A valine on a short loop of the target sat where the antibody's two chains met, touched by side chains from both. The target was a PIN family toxin component of a toxin-antitoxin system from Azospirillaceae, and the binder was an antibody Fv. All structures and outcomes here were computed rather than measured, so even the most believable effect on binding remains a prediction.

Target sequence: MKVVLDTSVLVAGLDSAVGASRQVLLKVYDGELVPLASTALFLEYEDVLNRPRFLQRSGLDHGDVRRFLAAFALICSPVVIDISWRPVARDPNDDHVFEAAMNGGANAIVTHNVRDLLPAERFGMMVVTPGKLLRRLQP

Starting design: VH: QVQLVQSGAEVKKPGASVKVSCKASGYIFDDSTIHWVRQAPGQGLEWMGNINPDYDGTNYAEKFKNRVTMTRDTSISTAYMELSRLRSDDTAVYYCARVEYGTDETYWGQGTLVTVSS VL: DIVMTQSPLSLPVTPGEPASISCRSSQNMAELLIVTFLEWYLQKPGQSPQLLIYKVSMRYSGVPDRFSGSGSGTDFTLKISRVEAEDVGVYYCFQLNKEPFTFGQGTKVEIK

Here is the predicted structure of the unmutated complex.
Amino acid sequence: MKVVLDTSVLVAGLDSAVGASRQVLLKVYDGELVPLASTALFLEYEDVLNRPRFLQRSGLDHGDVRRFLAAFALICSPVVIDISWRPVARDPNDDHVFEAAMNGGANAIVTHNVRDLLPAERFGMMVVTPGKLLRRLQP
Amino acid sequence: QVQLVQSGAEVKKPGASVKVSCKASGYIFDDSTIHWVRQAPGQGLEWMGNINPDYDGTNYAEKFKNRVTMTRDTSISTAYMELSRLRSDDTAVYYCARVEYGTDETYWGQGTLVTVSS
Amino acid sequence: DIVMTQSPLSLPVTPGEPASISCRSSQNMAELLIVTFLEWYLQKPGQSPQLLIYKVSMRYSGVPDRFSGSGSGTDFTLKISRVEAEDVGVYYCFQLNKEPFTFGQGTKVEIK
């Protein structure tokens, strides 16, 4: 199953041992989910995960984040943005999440901020929380 | 003040079932993963499983998978652990716990003694 | 399953002196994800477990600074810089990196 992980999922999944976001990340590492990422999305991952507030809360340093992103990049299926989408995302900063999903042929966008990405459903893109995704994957 | 208050001690015969409740007082129940941990007399702590609020999913340790059911009722802020086909080696104190990382929001119940004897 | 092995299992201490407890995992806990969810609990006699340390080295709120955690990979340590009488009980390490989550066997700390 191909997914685009909003940055909120990485933040929550790295910061909590028991949350749905962490379970989604574990399924990525198990190969059940194929994460799609464009350069722009991956740069956002790097920016957000290196913010002082996240590092302090998670107990990670910049080196830890670098090692995670290096490993995660090897797992990601890269997406080339051939078509610039101008969706009506509520937050224009979320356009690159939507573009990665559409250009990569994702089955779902996984986010804690479903409201901000709901316009993507007009294009047949499923927008779900990590918890709702996990329910759909259960037999 | 947030507390987890568990149901009272129980005495059961082998082959019976027990259902232990864990009631949260305070604001936090709906978003919390609830773990169940037991401790046989004189023994260490043993993780049994959890129930996750984001997807109502349960995860059970393999040892208990066929005999345990963890549920919750958010309308009364209560989690439940039911253990069936009880054996004498199921005699233990059963704890519920809410664990939240990076915050001051980790709570354990007082424990529930379940005694299984013929 | 990740097996957590504590050493020593019994640790008699003299108040005012340092103490150290080792916990070793059967798998490298950093290999799954970069965050290591390794916790230390104290269970005082007749009480529920109480969290001391989370994410290897982060002290839980209200925990005295005489408690510290360290380690990486497979080897983790809880240190008490100066043991007090109230520190007696059983100490457990606990991993939450991979389900099923698992405790160490416990280390009983008692005044000699």

Numbering runs sequentially along each chain, not by an antibody scheme. Antibody residues are marked VH or VL, and target residues, such as that valine, V18, carry no chain label. Each step made one substitution in the parent sequence, meaning the best design up to that point, and was compared with it.

## Step 1: VL L32H

VL L32, in CDR-L1, only grazed the target's Y29 before it was replaced with histidine. The design ranked about the same, and the parent sequence stayed as it was. The histidine ring did settle against Y29, but closer contact there apparently added little.

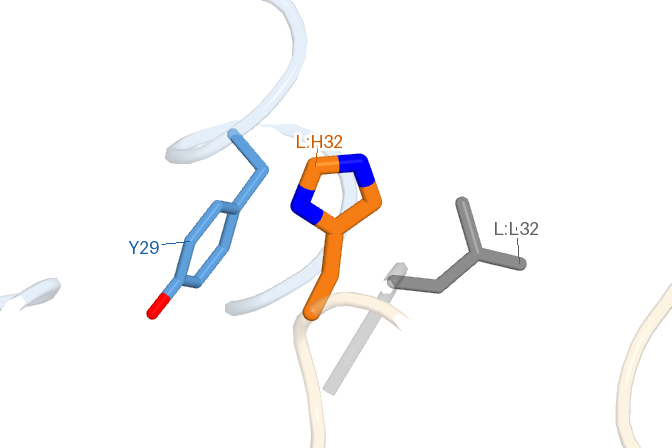
VL L32H beside target Y29, with the old side chain in gray, the new one in orange and the target's residues in blue. In every panel, a dashed line is a polar contact in that particular model; the discussion ignores those that don't recur across predictions.

## Step 2: VH G102N

The glycine at VH 102, in CDR-H3, had no consistent contact with the target. With asparagine in its place, the design ranked better and became the parent sequence.

The new amide hydrogen bonded to target D15 and rested against R57. Giving an idle position a polar partner probably explained the gain, which came despite the loss of a backbone hydrogen bond from VH Y55 to target R135.

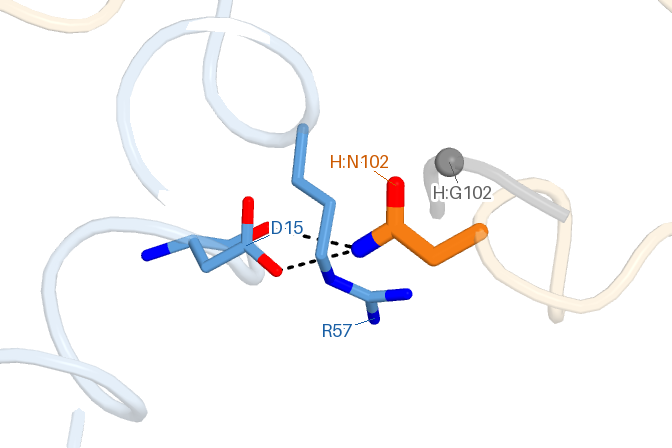
VH G102N with target residues D15 and R57.

## Step 3: VL K55A

VL K55, in CDR-L2, formed a salt bridge with target D15 and hydrogen bonds to the backbone of D15 and R57. Cut back to alanine, it gave a design that ranked far worse.

Alanine made no lasting contact, and a new one between VL M58 and target G59 did not compensate. A methyl group has neither the reach nor the charge of lysine, which likely accounted for the drop.

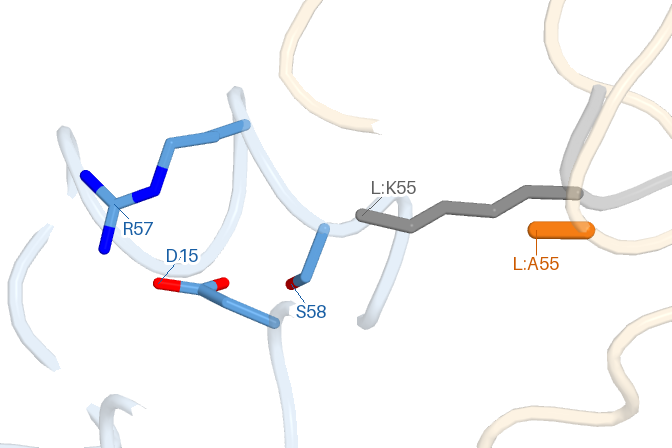
VL K55A with target residues D15, R57 and S58.

## Step 4: VL V35L

Leucine replaced VL V35, a CDR-L1 residue lying against the target's L14 and L60. This variant ranked worse than the parent sequence.

Leucine touched the same pair, but contacts shifted around it. VH N102 gained packing with target D15, and VL I34 with R67, while VL F37 lost its contact with D15 and VL K55 its hydrogen bond to the R57 backbone. The extra bulk may have nudged useful neighbors out of position.

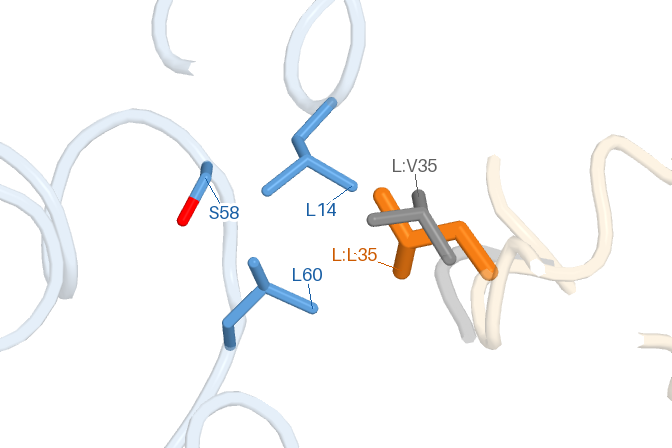
VL V35L with target residues L14, S58 and L60.

## Step 5: VH T33R

VH T33, in CDR-H1, sat against target V18 and was changed to arginine. The result ranked far worse. No reliable pose emerged, so the new contacts were unknown. One plausible reading is that a long, charged side chain could not fit where a small one had met the valine.

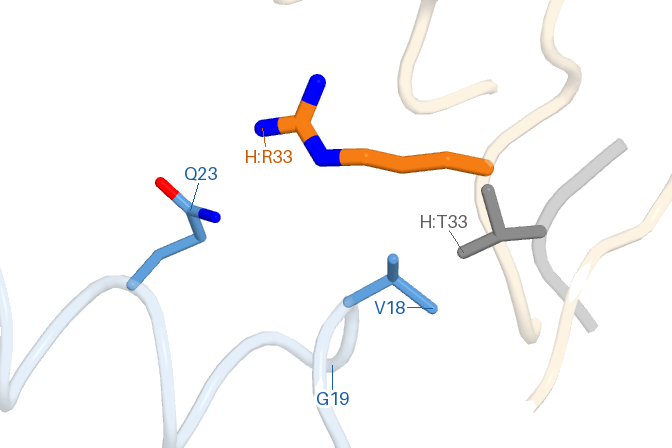
VH T33R with target residues V18, G19 and Q23.

## Step 6: VH Y55H

In CDR-H2, VH Y55 spread across the target's A20, G131, L134 and R135. A histidine at this position ranked worse. It held on to G131 and L134 but lost A20 and R135, suggesting that the smaller, more polar ring covered too little of this surface.

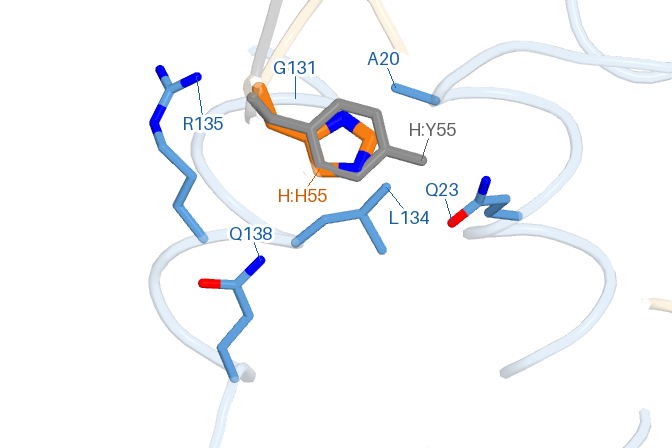
VH Y55H with target residues including A20, G131, L134 and R135.

## Step 7: VL I34P

VL I34, in CDR-L1, contacted target L60, D64 and F68. Proline took its place, and the design ranked better, so the substitution joined VH G102N in the parent sequence.

Proline kept L60 and F68 and traded the acidic D64 for L14, making its partners entirely hydrophobic. Its compact ring may have suited that patch, and it may also have steadied the loop. Elsewhere, VH D54 gained packing with target A20, while VL L32 lost Y29 and VL L33 lost L26.

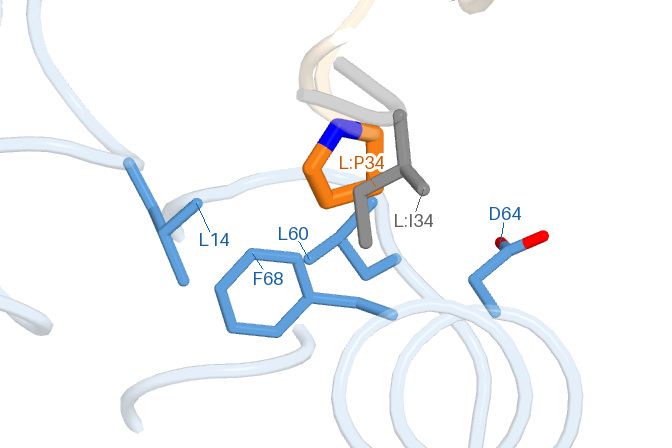
VL I34P with target residues L14, L60, D64 and F68.

## Step 8: VL L96F

Phenylalanine was substituted for VL L96, the CDR-L3 residue resting on target A17. The design ranked worse. The ring still touched A17 and found no other partner. The contacts did not explain the decline, though a larger, stiffer side chain may have fitted less comfortably against the target loop.

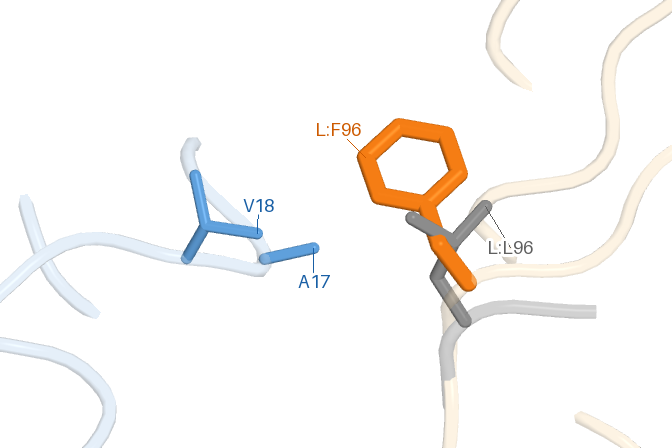
VL L96F with target residues A17 and V18.

## Step 9: VH Y55D

This step exchanged VH Y55, still covering target A20, G131, L134 and R135, for aspartate. It ranked far worse than the parent sequence.

Only the R135 contact survived, and neighboring VH D54 lost both its packing with A20 and its backbone hydrogen bond to R135. An acid near arginine can look attractive, but no salt bridge appeared. Removing the ring while placing a negative charge between VH D54 and VH D56 probably unsettled the loop.

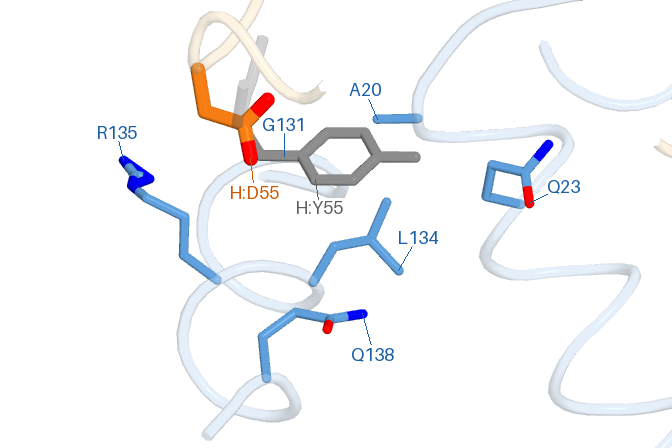
VH Y55D with target residues including A20, G131, L134 and R135.

## Step 10: VH Y55S

Serine was next to stand in for VH Y55 and its contacts with target A20, G131, L134 and R135. The variant ranked worse.

Serine just brushed G131 and R135, while elsewhere VL L33 regained target L26. Lost coverage was again the likely cost. Unlike aspartate, serine left the contacts of VH D54 intact, which may be why the penalty was milder.

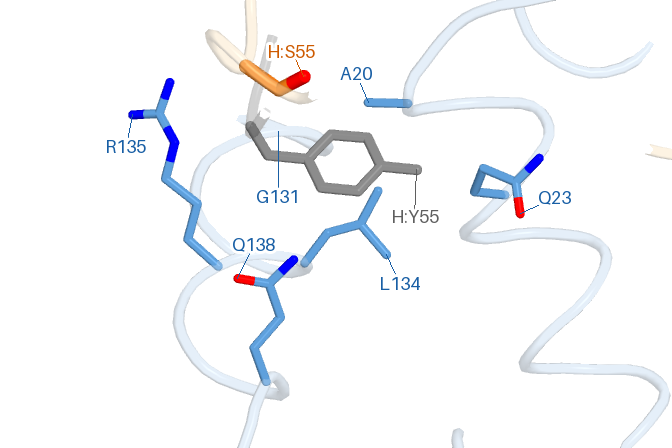
VH Y55S with target residues including A20, G131, L134 and R135.

## Step 11: VH D54W

VH D54, in CDR-H2, touched target A20 and used its own backbone to hydrogen bond with R135. With tryptophan there, the design ranked far worse.

The indole reached widely, meeting G19, A20, Q23, G131 and L134, and the backbone bond remained. However, VH Y55 lost A20 and picked up target Q138. Tryptophan seems to have competed for the surface that the tyrosine already occupied, a reminder that more contacts need not mean a better fit.

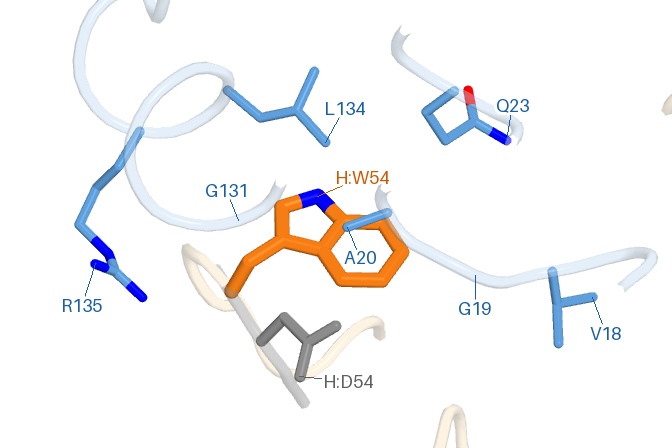
VH D54W with target residues including G19, A20, Q23, G131, L134 and R135.

## Step 12: VL K55Y

Tyrosine replaced VL K55, which had been making its salt bridge to target D15 and a hydrogen bond to the R57 backbone. The design ranked far worse, and it could not be placed on the target with confidence. Since both small alanine and large tyrosine fared badly, the missing feature was probably lysine's charged amino group.

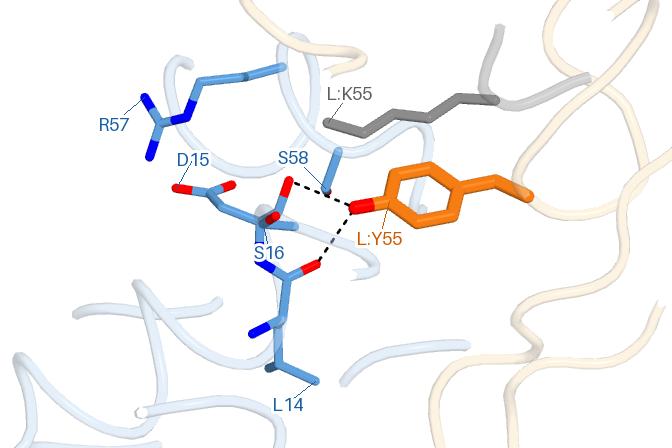
VL K55Y with target residues L14, D15, S16, R57 and S58.

## Step 13: VH Y55Q

VH Y55, with its hold on target A20, G131, L134 and R135, was changed to glutamine. This substitution ranked worse.

Glutamine engaged R135 alone, through packing and hydrogen bonds from both side chain and backbone, while VH D54 lost its own bond to that arginine. The new polar contacts apparently could not replace an aromatic ring lying across A20, G131 and L134.

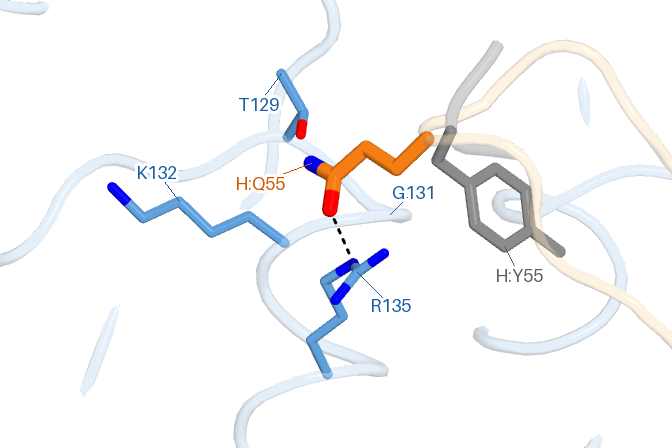
VH Y55Q with target residues T129, G131, K132 and R135, the old binder overlaid on the new pose.

## Step 14: VH D54E

VH D54, against target A20 and bonded through its backbone to R135, was lengthened to glutamate. The design ranked better and took over as the parent sequence, now carrying VH G102N, VL I34P and VH D54E.

Glutamate retained both contacts and added a hydrogen bond to the A20 backbone. Aspartate had made such a bond in the starting design but no longer did. One more methylene probably let the same acidic group reach it more easily, without the bulk of tryptophan.

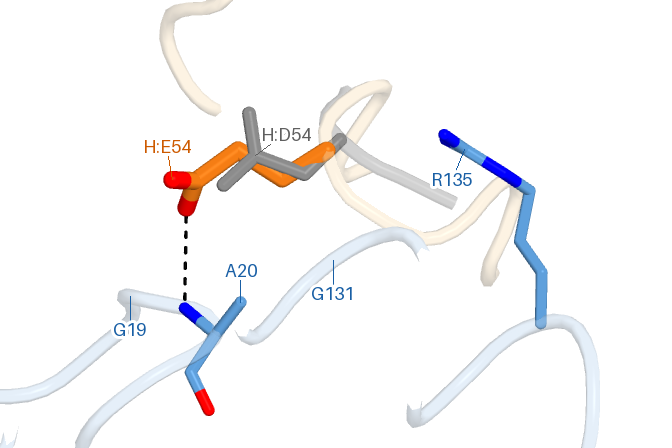
VH D54E with target residues G19, A20, G131 and R135.

## Step 15: VL L32H

Histidine was tried again at VL L32, which in this parent sequence lightly touched target L26 and Y29. This time the design ranked worse.

As before, histidine lay against Y29, but VL K55 now lost its contact with target S58. Whether that small change caused the decline was unclear. A substitution that had been neutral in one background was unfavorable in another.

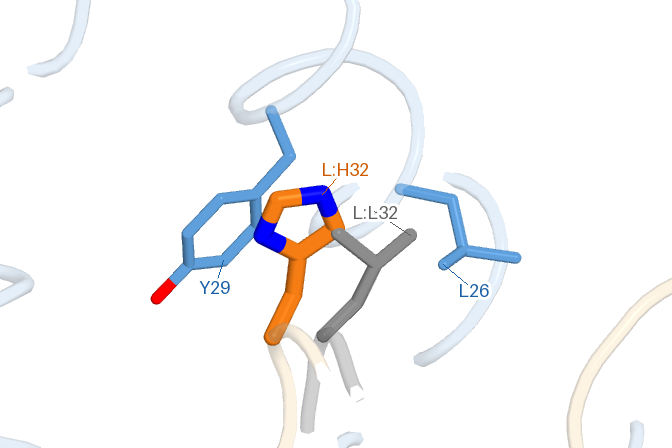
VL L32H with target residues L26 and Y29.

## Step 16: VL V35L

VL V35, now touching only target L60, was again replaced with leucine. Against the current parent sequence, it ranked far worse.

Leucine added L14, and VL L33 gained target F68. Meanwhile, VL K55 switched its hydrogen bond from the R57 backbone to that of D15, and VL N97 lost its backbone bond to target R22. Both leucine variants broke the link between VL K55 and R57, supporting the idea that extra size here disturbed nearby polar contacts.

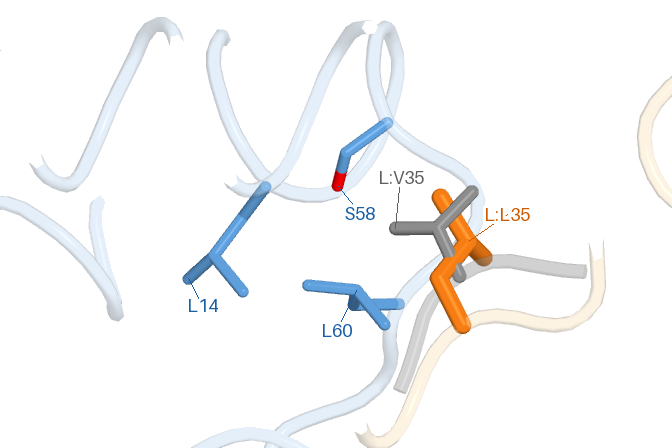
VL V35L with target residues L14, S58 and L60.

## Step 17: VH Y101T

VH Y101, in CDR-H3, had no stable contact with the target and was swapped for threonine. The two designs ranked about level, and the substitution was not kept.

Threonine touched target A17 and hydrogen bonded to its backbone, while VH N102 gained packing with D15. Why these additions brought no advantage was not evident from the contacts.

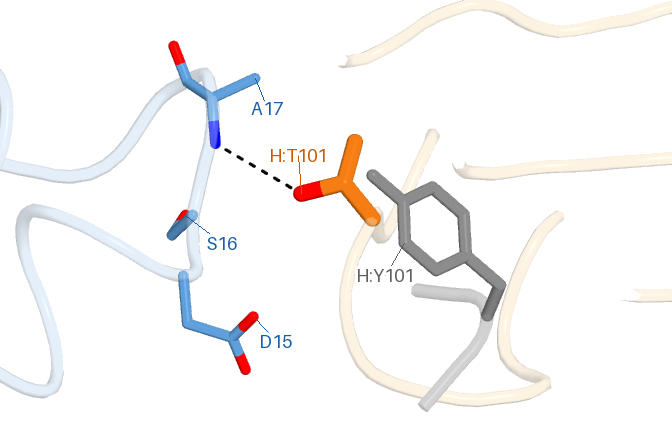
VH Y101T with target residues D15, S16 and A17, the old binder overlaid on the new pose.

## The final design

The best design overall came from step 14 and combined VH D54E, VH G102N and VL I34P. It ranked far better than the starting design, and its interface was predicted with confidence.

Final sequence: VH: QVQLVQSGAEVKKPGASVKVSCKASGYIFDDSTIHWVRQAPGQGLEWMGNINPEYDGTNYAEKFKNRVTMTRDTSISTAYMELSRLRSDDTAVYYCARVEYNTDETYWGQGTLVTVSS VL: DIVMTQSPLSLPVTPGEPASISCRSSQNMAELLPVTFLEWYLQKPGQSPQLLIYKVSMRYSGVPDRFSGSGSGTDFTLKISRVEAEDVGVYYCFQLNKEPFTFGQGTKVEIK

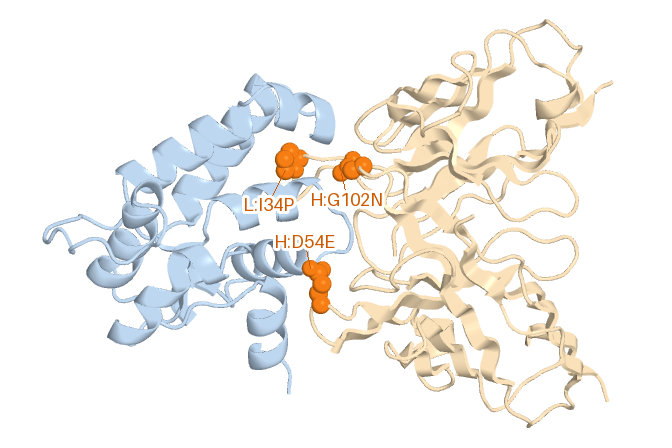
The whole final complex, with the target in pale blue, the binder in pale orange and the side chains that differ from the start as orange spheres.

## What this target wants

Around target D15 and R57, the predictions favored hydrogen bond donors: a positively charged lysine at VL 55 and an asparagine at VH 102. On the hydrophobic patch formed by L14, L60 and F68, they preferred compact nonpolar side chains, with proline at VL 34 and valine at VL 35.

Across target A20, G131 and L134, they favored a broad aromatic ring at VH 55, where tyrosine outranked histidine, aspartate, serine and glutamine. Acids flanked it in the final model, with VH E54 reaching the A20 backbone and VH D56 forming a salt bridge to R135.

The target loop bearing A17 and V18 was better served by VL L96 and VH T33 than by the larger replacements tried. VH N52, VL F37 and VL F101 also held that loop, and VL N97 bonded to target R22, though these positions, like VH D56, were never varied.

The predictions argued against removing the charge at VL 55, giving up the tyrosine at VH 55, adding bulk at VH 33, VL 35 or VL 96, and placing a large ring at VH 54. They favored modestly sized substitutions that found a nearby partner while leaving the lysine and tyrosine anchors in place.